Target, the response regulator UvrY from an unclassified Bacteroidota bacterium: MQNSSEKPKLLIVDDHAIIRRGLKFILESNFNIHEFQETESCKGLRTMLTTQKFSHLILDMQLTDGNVIEMLNEIIETYPTMSILVYTMSPEEIFGSRIMNMGVSGFLNKQADEKEVIVALTSFFTGKKYCSATVKELMSAKPSGEKSQDPFKELSERELTVMNYLLKGEGIKEISGRLNIKSSTVATFKARIFNKLGVSNIIDLKNLAEIYKFRHPVQ

Starting binder, a 67-residue minibinder: SEDDFDTEEEFEAYLFKLADEGEAKYLGDPNLSPEERKRRRKQAARYYLFLIRAFPRFIIRRRKRNQ

The two are predicted to dock like this:
Amino acid sequence: MQNSSEKPKLLIVDDHAIIRRGLKFILESNFNIHEFQETESCKGLRTMLTTQKFSHLILDMQLTDGNVIEMLNEIIETYPTMSILVYTMSPEEIFGSRIMNMGVSGFLNKQADEKEVIVALTSFFTGKKYCSATVKELMSAKPSGEKSQDPFKELSERELTVMNYLLKGEGIKEISGRLNIKSSTVATFKARIFNKLGVSNIIDLKNLAEIYKFRHPVQ
Amino acid sequence: SEDDFDTEEEFEAYLFKLADEGEAKYLGDPNLSPEERKRRRKQAARYYLFLIRAFPRFIIRRRKRNQ
Repeated sequence: MQNSSEKPKLLIVDDHAIIRRGLKFILESNFNIHEFQETESCKGLRTMLTTQKFSHLILDMQLTDGNVIEMLNEIIETYPTMSILVYTMSPEEIFGSRIMNMGVSGFLNKQADEKEVIVALTSFFTGKKYCSATVKELMSAKPSGEKSQDPFKELSERELTVMNYLLKGEGIKEISGRLNIKSSTVATFKARIFNKLGVSNIIDLKNLAEIYKFRHPVQ
Repeated sequence: SEDDFDTEEEFEAYLFKLADEGEAKYLGDPNLSPEERKRRRKQAARYYLFLIRAFPRFIIRRRKRNQ
């Protein structure tokens, strides 16, 4: 553990400038941290990690130019002494335990209140792990780290086919044409997939699929 | 109030406007004593956290309506 007089070398990755500006103010006022680097993308993160050394990383999961789960696995392997705090709107009930089990220092939801944010950041900068009570409860329900629940097994064959095209970046219209079905039917399949998996957007779908290494041949 | 916005970009721009107004309110006086400036900086930080929490709520609401 570094002594308390040394400043962390901090990188913040989030594609929303209001989040980075708010974090800057909190870091300055509550932690006396006035210098840190920022980027808004997976590409920027890769560039910065290869040209500079950081002791701390605050990382959002909702980046649009790459798969954050794939990057996170690589980062943890390549930079094992760097502390990582995931700070995101992605649902903690779905992602919290899975992300913590990958070896990050903490998982913090962007809807967390002031007290929780300060506790999380204090833990982060003092080398402690942090997650919410909800995530702790979910991790306690599976203390051995069991990982046999493949949520994609609950999808029908047609839902799996639609999901595969969604993961390739195809929209409802393109999928409608490929499957020769109405766009409204594809939208219904998309809604069912999202509901069954507990996600609400394509980015979270892609991240969840990477956690489970999902593959489904298009028939 | 968050229901008045059609896009993430419009809502984020509104939050930036609120952030600028808050900074002017809490820290705009150049004659603040060092102790008063420190106290007001903490107030501004709490305000920023309030703004940060509003952004995910807007995104979650809009995505539910589009399902």

The site centered on a target helix bearing A17, I18, R21, G22, F25 and I26, flanked by target H16, M89 and the stretch from K110 to V117. The binder met it with two helices. Helix 1 ran past target I18, R21 and F25, while helix 2 stretched from target F25 to M89 and N201.

All structures and binding outcomes here were computed predictions, and none was measured. Each design was built on, and compared with, the best so far, called the incumbent. Substitutions always refer to the binder.

## Design 1: R53Q, R63D

The predicted effect of R53Q and R63D, both in helix 2, was positive. Binder R53 had lain along target Q111–D113, hydrogen-bonding to the backbone. The shorter glutamine kept the bond to A112 and the packing against Q111. Aspartate at 63 only grazed target S200 and N201, where arginine had rested on N201. Fewer contacts did not explain the gain, but both substitutions were carried forward.

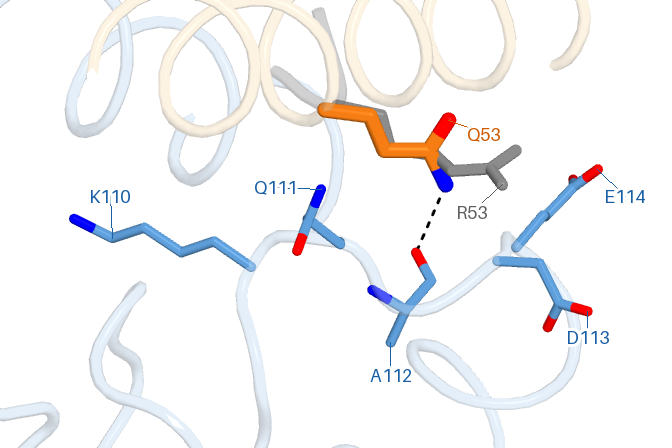
R53Q near target Q111 and A112, with the old side chain gray, the new one orange and target residues blue. Only one of the repeated predictions is pictured each time, with dashes for its possible hydrogen bonds; the text goes by what most predictions agree on, which may be fewer bonds.

## Design 2: E8N, F16Y

E8N with F16Y, in helix 1, was computed to be strongly unfavorable. Asparagine lost the hydrogen bond from binder E8 to target H16. Tyrosine stayed against target A17 and I18 and bonded to their backbone, but left R21. Its polar hydroxyl may have suited this snug spot poorly, though neither substitution was tested alone.

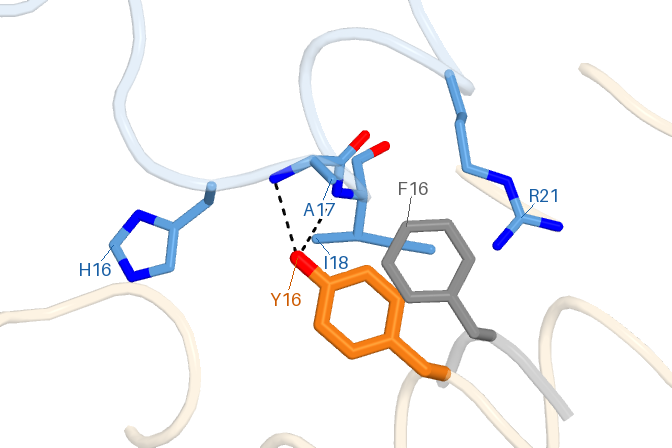
F16Y beside target A17, I18 and R21.

## Design 3: I60Y, D63S

Combining I60Y and D63S had a negative predicted effect. Late in helix 2, isoleucine had brushed target M89 and Q111, whereas the bulkier tyrosine lay against S200. Serine, like aspartate, hardly reached target S200 and N201. Binder P56 gained target M89 and binder A45 lost target I26, leaving no single clear cause.

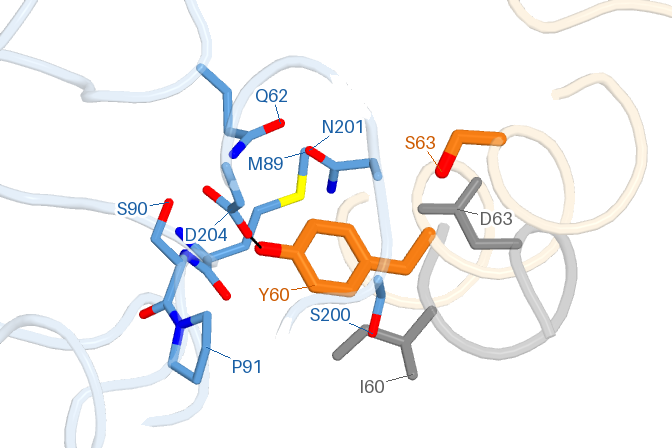
I60Y and D63S near target M89, S200 and N201.

## Design 4: D20E, Y48T

D20E and Y48T together were computed to be highly unfavorable. Both loosened the hold on target R21. The longer glutamate failed to keep the salt bridge from helix 1. In helix 2, tyrosine had hydrogen-bonded to target R21 and covered G22 and F25, while threonine met only G22. Either loss could have mattered.

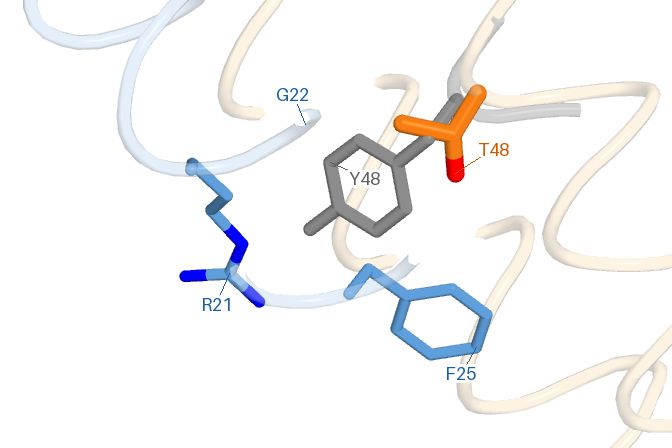
Y48T facing target R21, G22 and F25.

## Design 5: L27M

For L27M alone, the predicted effect was negative. This helix 1 leucine had leaned on target F25, but the more flexible methionine found no stable partner. Binder A45 also lost target I26, suggesting looser hydrophobic packing at this end of the site.

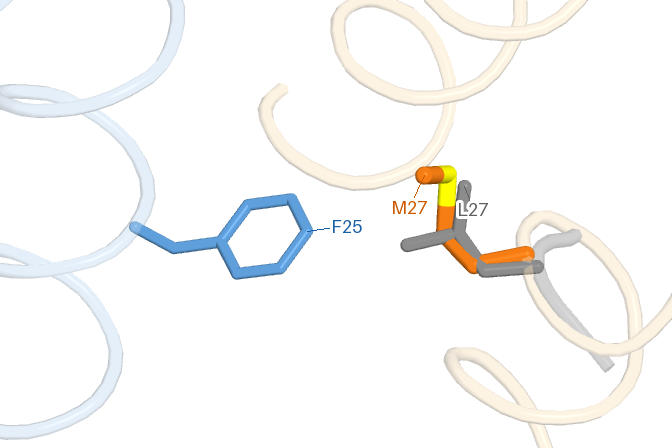
L27M near target F25.

## Design 6: E8N, F16L, D63Q

E8N, F16L and D63Q left predicted binding essentially unchanged. The bond to target H16 disappeared again. Leucine kept target A17 and I18 but not R21, binder L51 reached target I18, and glutamine hydrogen-bonded to target S200 and N201. Gains may have offset losses, but tolerance of E8N here cast suspicion on F16Y in design 2. The incumbent stayed.

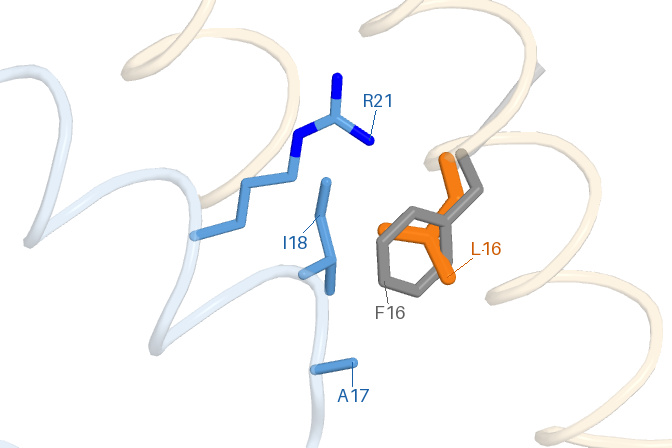
F16L beside target A17, I18 and R21.

## Design 7: E12F, P56W

E12F paired with P56W had a strongly negative predicted effect. Binder E12, in helix 1, had hydrogen-bonded to the backbone of target A17 and I18. A carboxylate suits the exposed amides at the start of a helix, and phenylalanine could not replace it. In helix 2, tryptophan spread across target H16, I19, M89 and K110, where proline had met K110 and Q111. Its bulk may have wedged the chains apart, since binder L15 and I52 lost target I18 and G22, respectively.

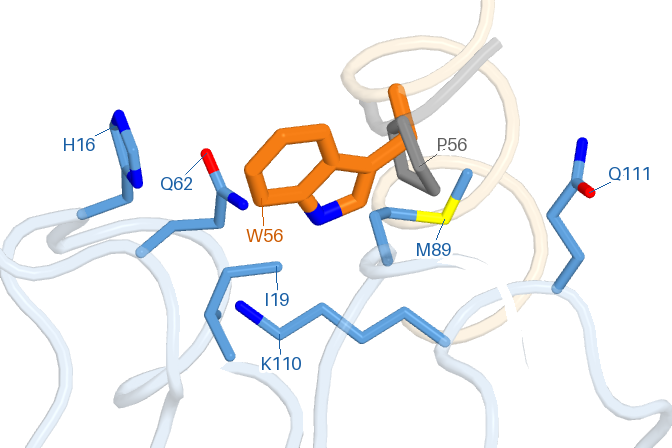
P56W among target H16, I19, M89 and K110.

## Design 8: R46Y

R46Y was computed to be unfavorable. The helix 2 arginine had both packed against target E114 and formed a salt bridge with it, and tyrosine kept only the packing. The lost charge pair, an awkward fit of the rigid ring, or both could have been responsible.

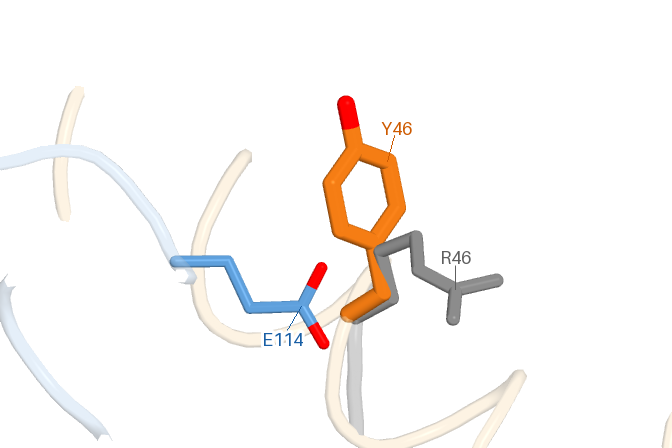
R46Y next to target E114.

## Design 9: L15Y, E23Y, L49N

With L15Y, E23Y and L49N, the predicted effect was sharply negative. No reliable binding arrangement emerged, so the new contacts were unknown. In the incumbent, binder L15 had packed against target I18, binder E23 had paired with target R21, and binder L49 had nestled among target I26, E114 and V117. The damage could not be assigned to one substitution.

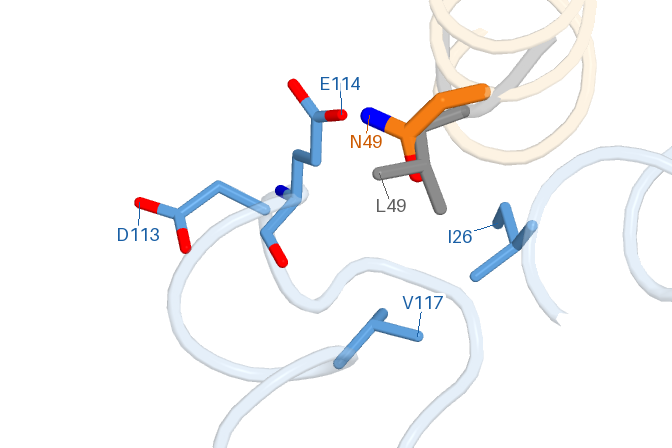
L49N with target I26, E114 and V117.

## Design 10: E12L, Y48R, L49V

The trio E12L, Y48R and L49V was computed to be very unfavorable. Again the binder could not be placed with confidence. Leucine lacked the glutamate's ability to bond to the target backbone, arginine potentially put a like charge near target R21, and valine offered less reach toward target I26 and V117. These remained chemical inferences.

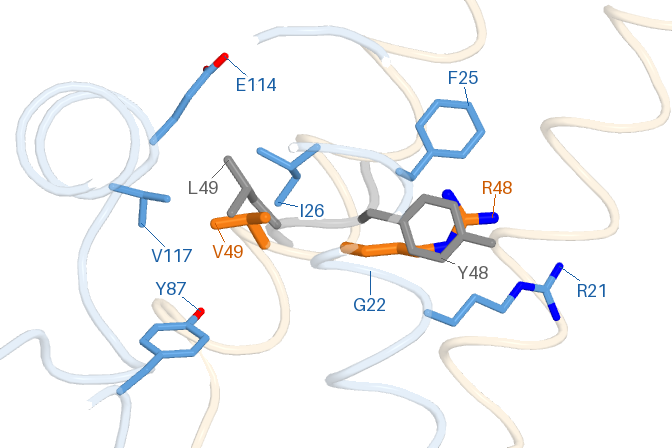
L49V and Y48R laid onto the earlier design's pose, near target R21, F25, I26 and V117.

## Design 11: L15K

L15K by itself had a large negative predicted effect. Lysine still touched target I18, but the binder shifted, breaking the hydrogen bonds from binder E8 to target H16 and from binder E12 to the target backbone. A charge at this hydrophobic contact probably unseated helix 1.

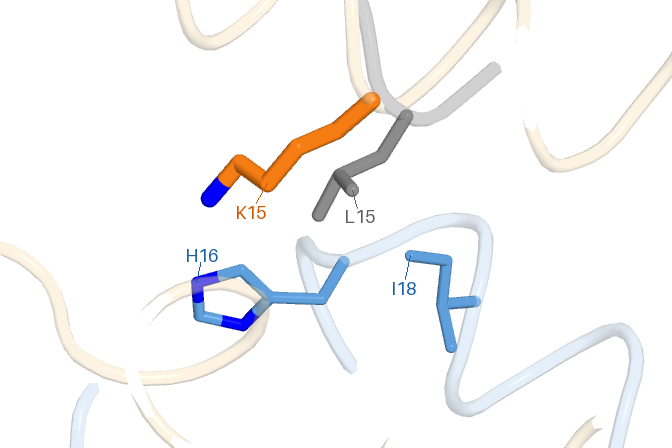
L15K near target H16 and I18, with the old binder laid onto the new pose.

## Design 12: A44M, Y48S

The predicted effect of A44M with Y48S was neutral. Methionine, in helix 2, met target F25 as alanine had. Serine retained target G22 and F25 but gave up R21, which binder A19 now touched. The tyrosine thus appeared dispensable, at least alongside M44, although neither substitution was kept.

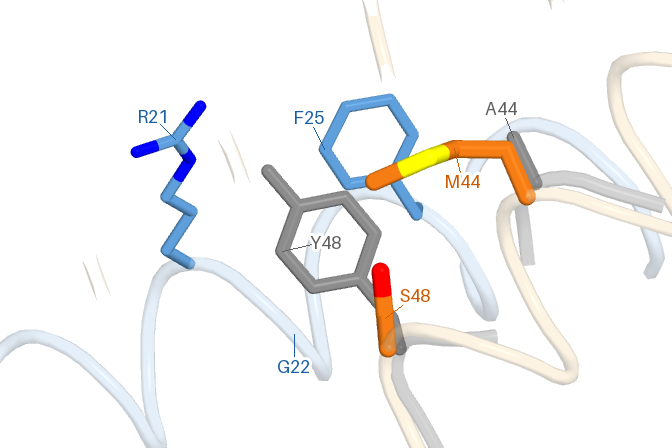
Y48S and A44M facing target R21, G22 and F25.

## Design 13: R46I

R46I made no appreciable difference to predicted binding, and the incumbent stood. Isoleucine packed against target E114 without a salt bridge, and binder A45 lost target I26. The bridge therefore seemed optional, which pointed toward tyrosine's shape as the trouble in design 8.

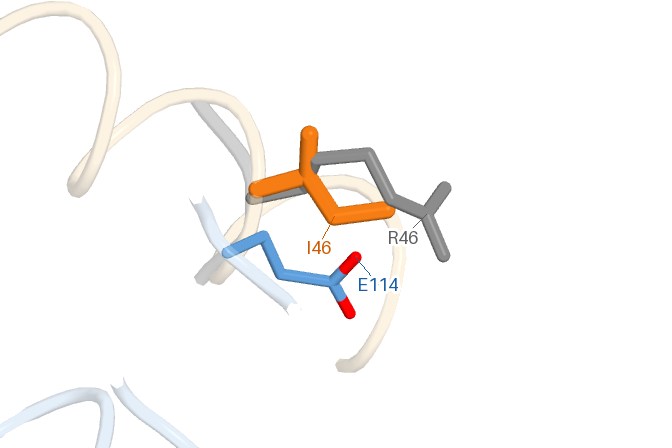
R46I next to target E114.

## Design 14: P56A

P56A was computed to be favorable. Alanine traded target Q111 for M89 while keeping K110. Nearby, binder F55 gained target I19, and binder I60 settled against target M89 and Q111. Proline strains a helix, so a small, helix-friendly replacement plausibly let helix 2 seat more closely. This design became the incumbent.

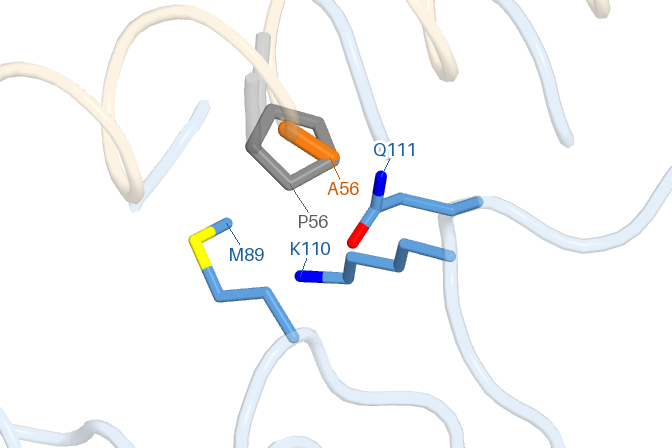
P56A beside target M89, K110 and Q111.

## Design 15: E12K, L49W, I60L

The predicted effect of E12K, L49W and I60L was strongly negative. Lysine forfeited the glutamate's backbone bonds and only skimmed target H16. Tryptophan left target I26 and spread toward A112 and D113, while leucine at 60 preserved the contacts with target M89 and Q111. Binder E8, Q53 and I59 also lost contacts. The charge reversal and the large ring were the likelier causes.

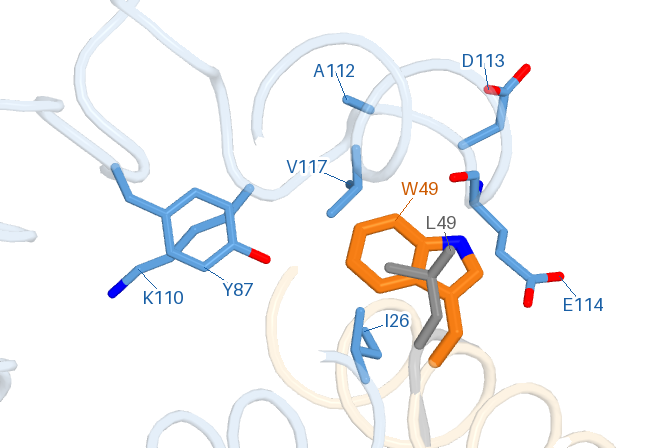
L49W among target I26, A112, D113, E114 and V117.

## Design 16: F16T, L27N

Together, F16T and L27N were computed to be unfavorable. Threonine left target A17 and scarcely reached I18 or R21. Asparagine lost target F25, as did binder E23. Replacing two hydrophobic side chains with small polar ones probably thinned the packing along helix 1.

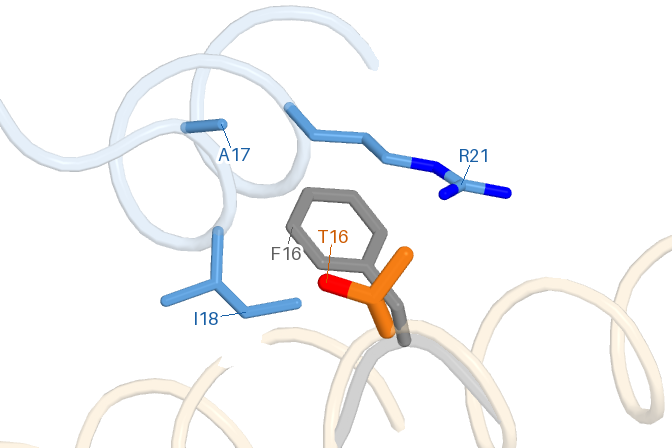
F16T beside target A17, I18 and R21.

## Design 17: F16L, A44M, Y48A

F16L, A44M and Y48A had a positive predicted effect. Leucine held target A17 and I18, methionine lay against F25, and alanine covered G22 and F25. Binder L51 gained target I18, though binder L27 lost target F25. Both aromatic contacts with target R21 vanished, but its salt bridges survived. Smaller side chains may have allowed a closer fit, although no substitution could take sole credit. All three entered the incumbent.

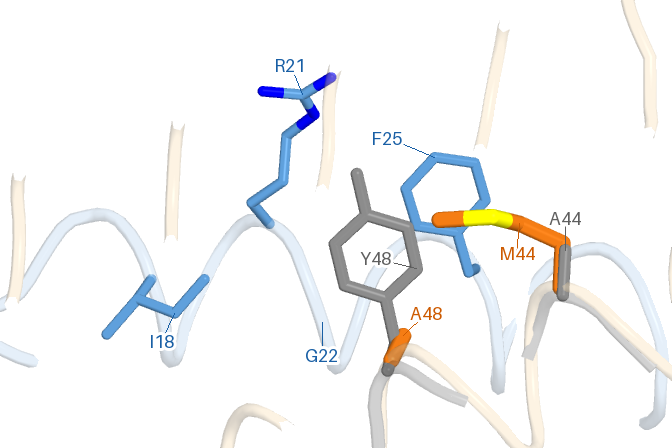
Y48A and A44M near target I18, R21, G22 and F25.

## Design 18: L49N

On its own, L49N was computed to be about neutral and was not adopted. Asparagine kept target I26 and E114, lost V117 and hydrogen-bonded to the backbone of A112. Binder I52 and Q53 gained contacts with target K110 and Q111, respectively, perhaps compensating. This shifted suspicion in design 9 toward the two tyrosines, though the background had changed.

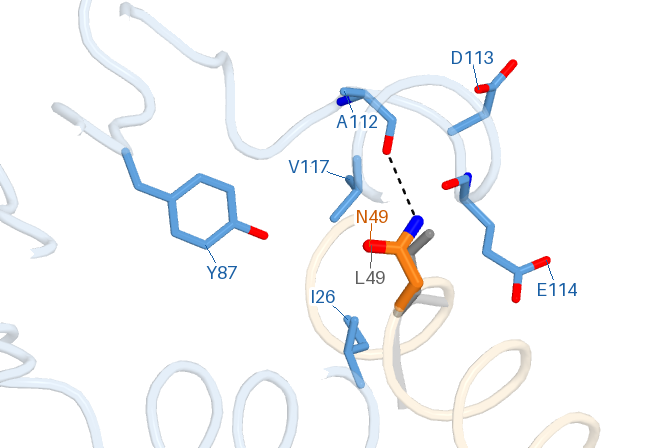
L49N among target I26, A112, E114 and V117.

## The resulting binder

Design 17 was the best overall: SEDDFDTEEEFEAYLLKLADEGEAKYLGDPNLSPEERKRRRKQMARYALFLIQAFARFIIRRDKRNQ

It carried F16L, A44M, Y48A, R53Q, P56A and R63D. Its predicted binding was far better than the starting binder's, and its interface was modelled with confidence.

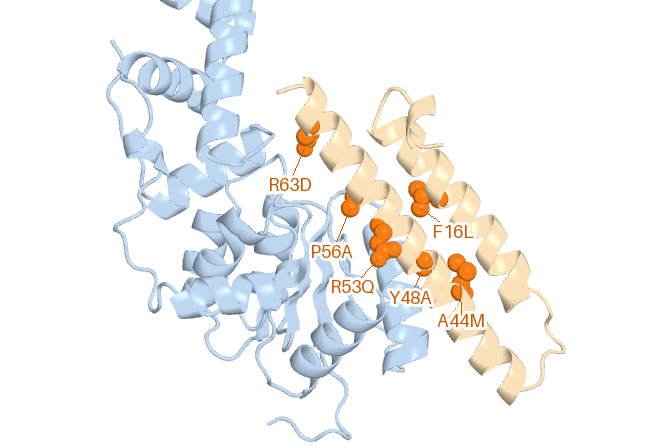
The final complex, with the target pale blue, the binder pale orange and side chains differing from the start as orange spheres.

## What the target wanted

On helix 1, the predictions favored glutamate at 12 against the backbone of target A17 and I18, and nonpolar side chains at 15 and 16 around target I18. Binder D20 and E23 supplied the charges for target R21. Every design replacing E12, L15, D20 or E23 fared much worse computationally, though only L15K was isolated.

On helix 2, they favored alanine at 56 and, in combination with L16, alanine at 48 over target G22 with methionine at 44 against target F25. Hydrophobic residues at 52, 55, 59 and 60 covered target I19 and M89, while Q53 and D63 made polar contacts with target A112 and N201. Position 46 tolerated isoleucine, and 49 tolerated asparagine.

The substitutions to avoid were lysine at 15, methionine at 27 and tyrosine at 46, along with a return to proline at 56. More broadly, every design that introduced an aromatic ring had a negative predicted effect, usually amid other substitutions, suggesting that this surface preferred close fit to added bulk.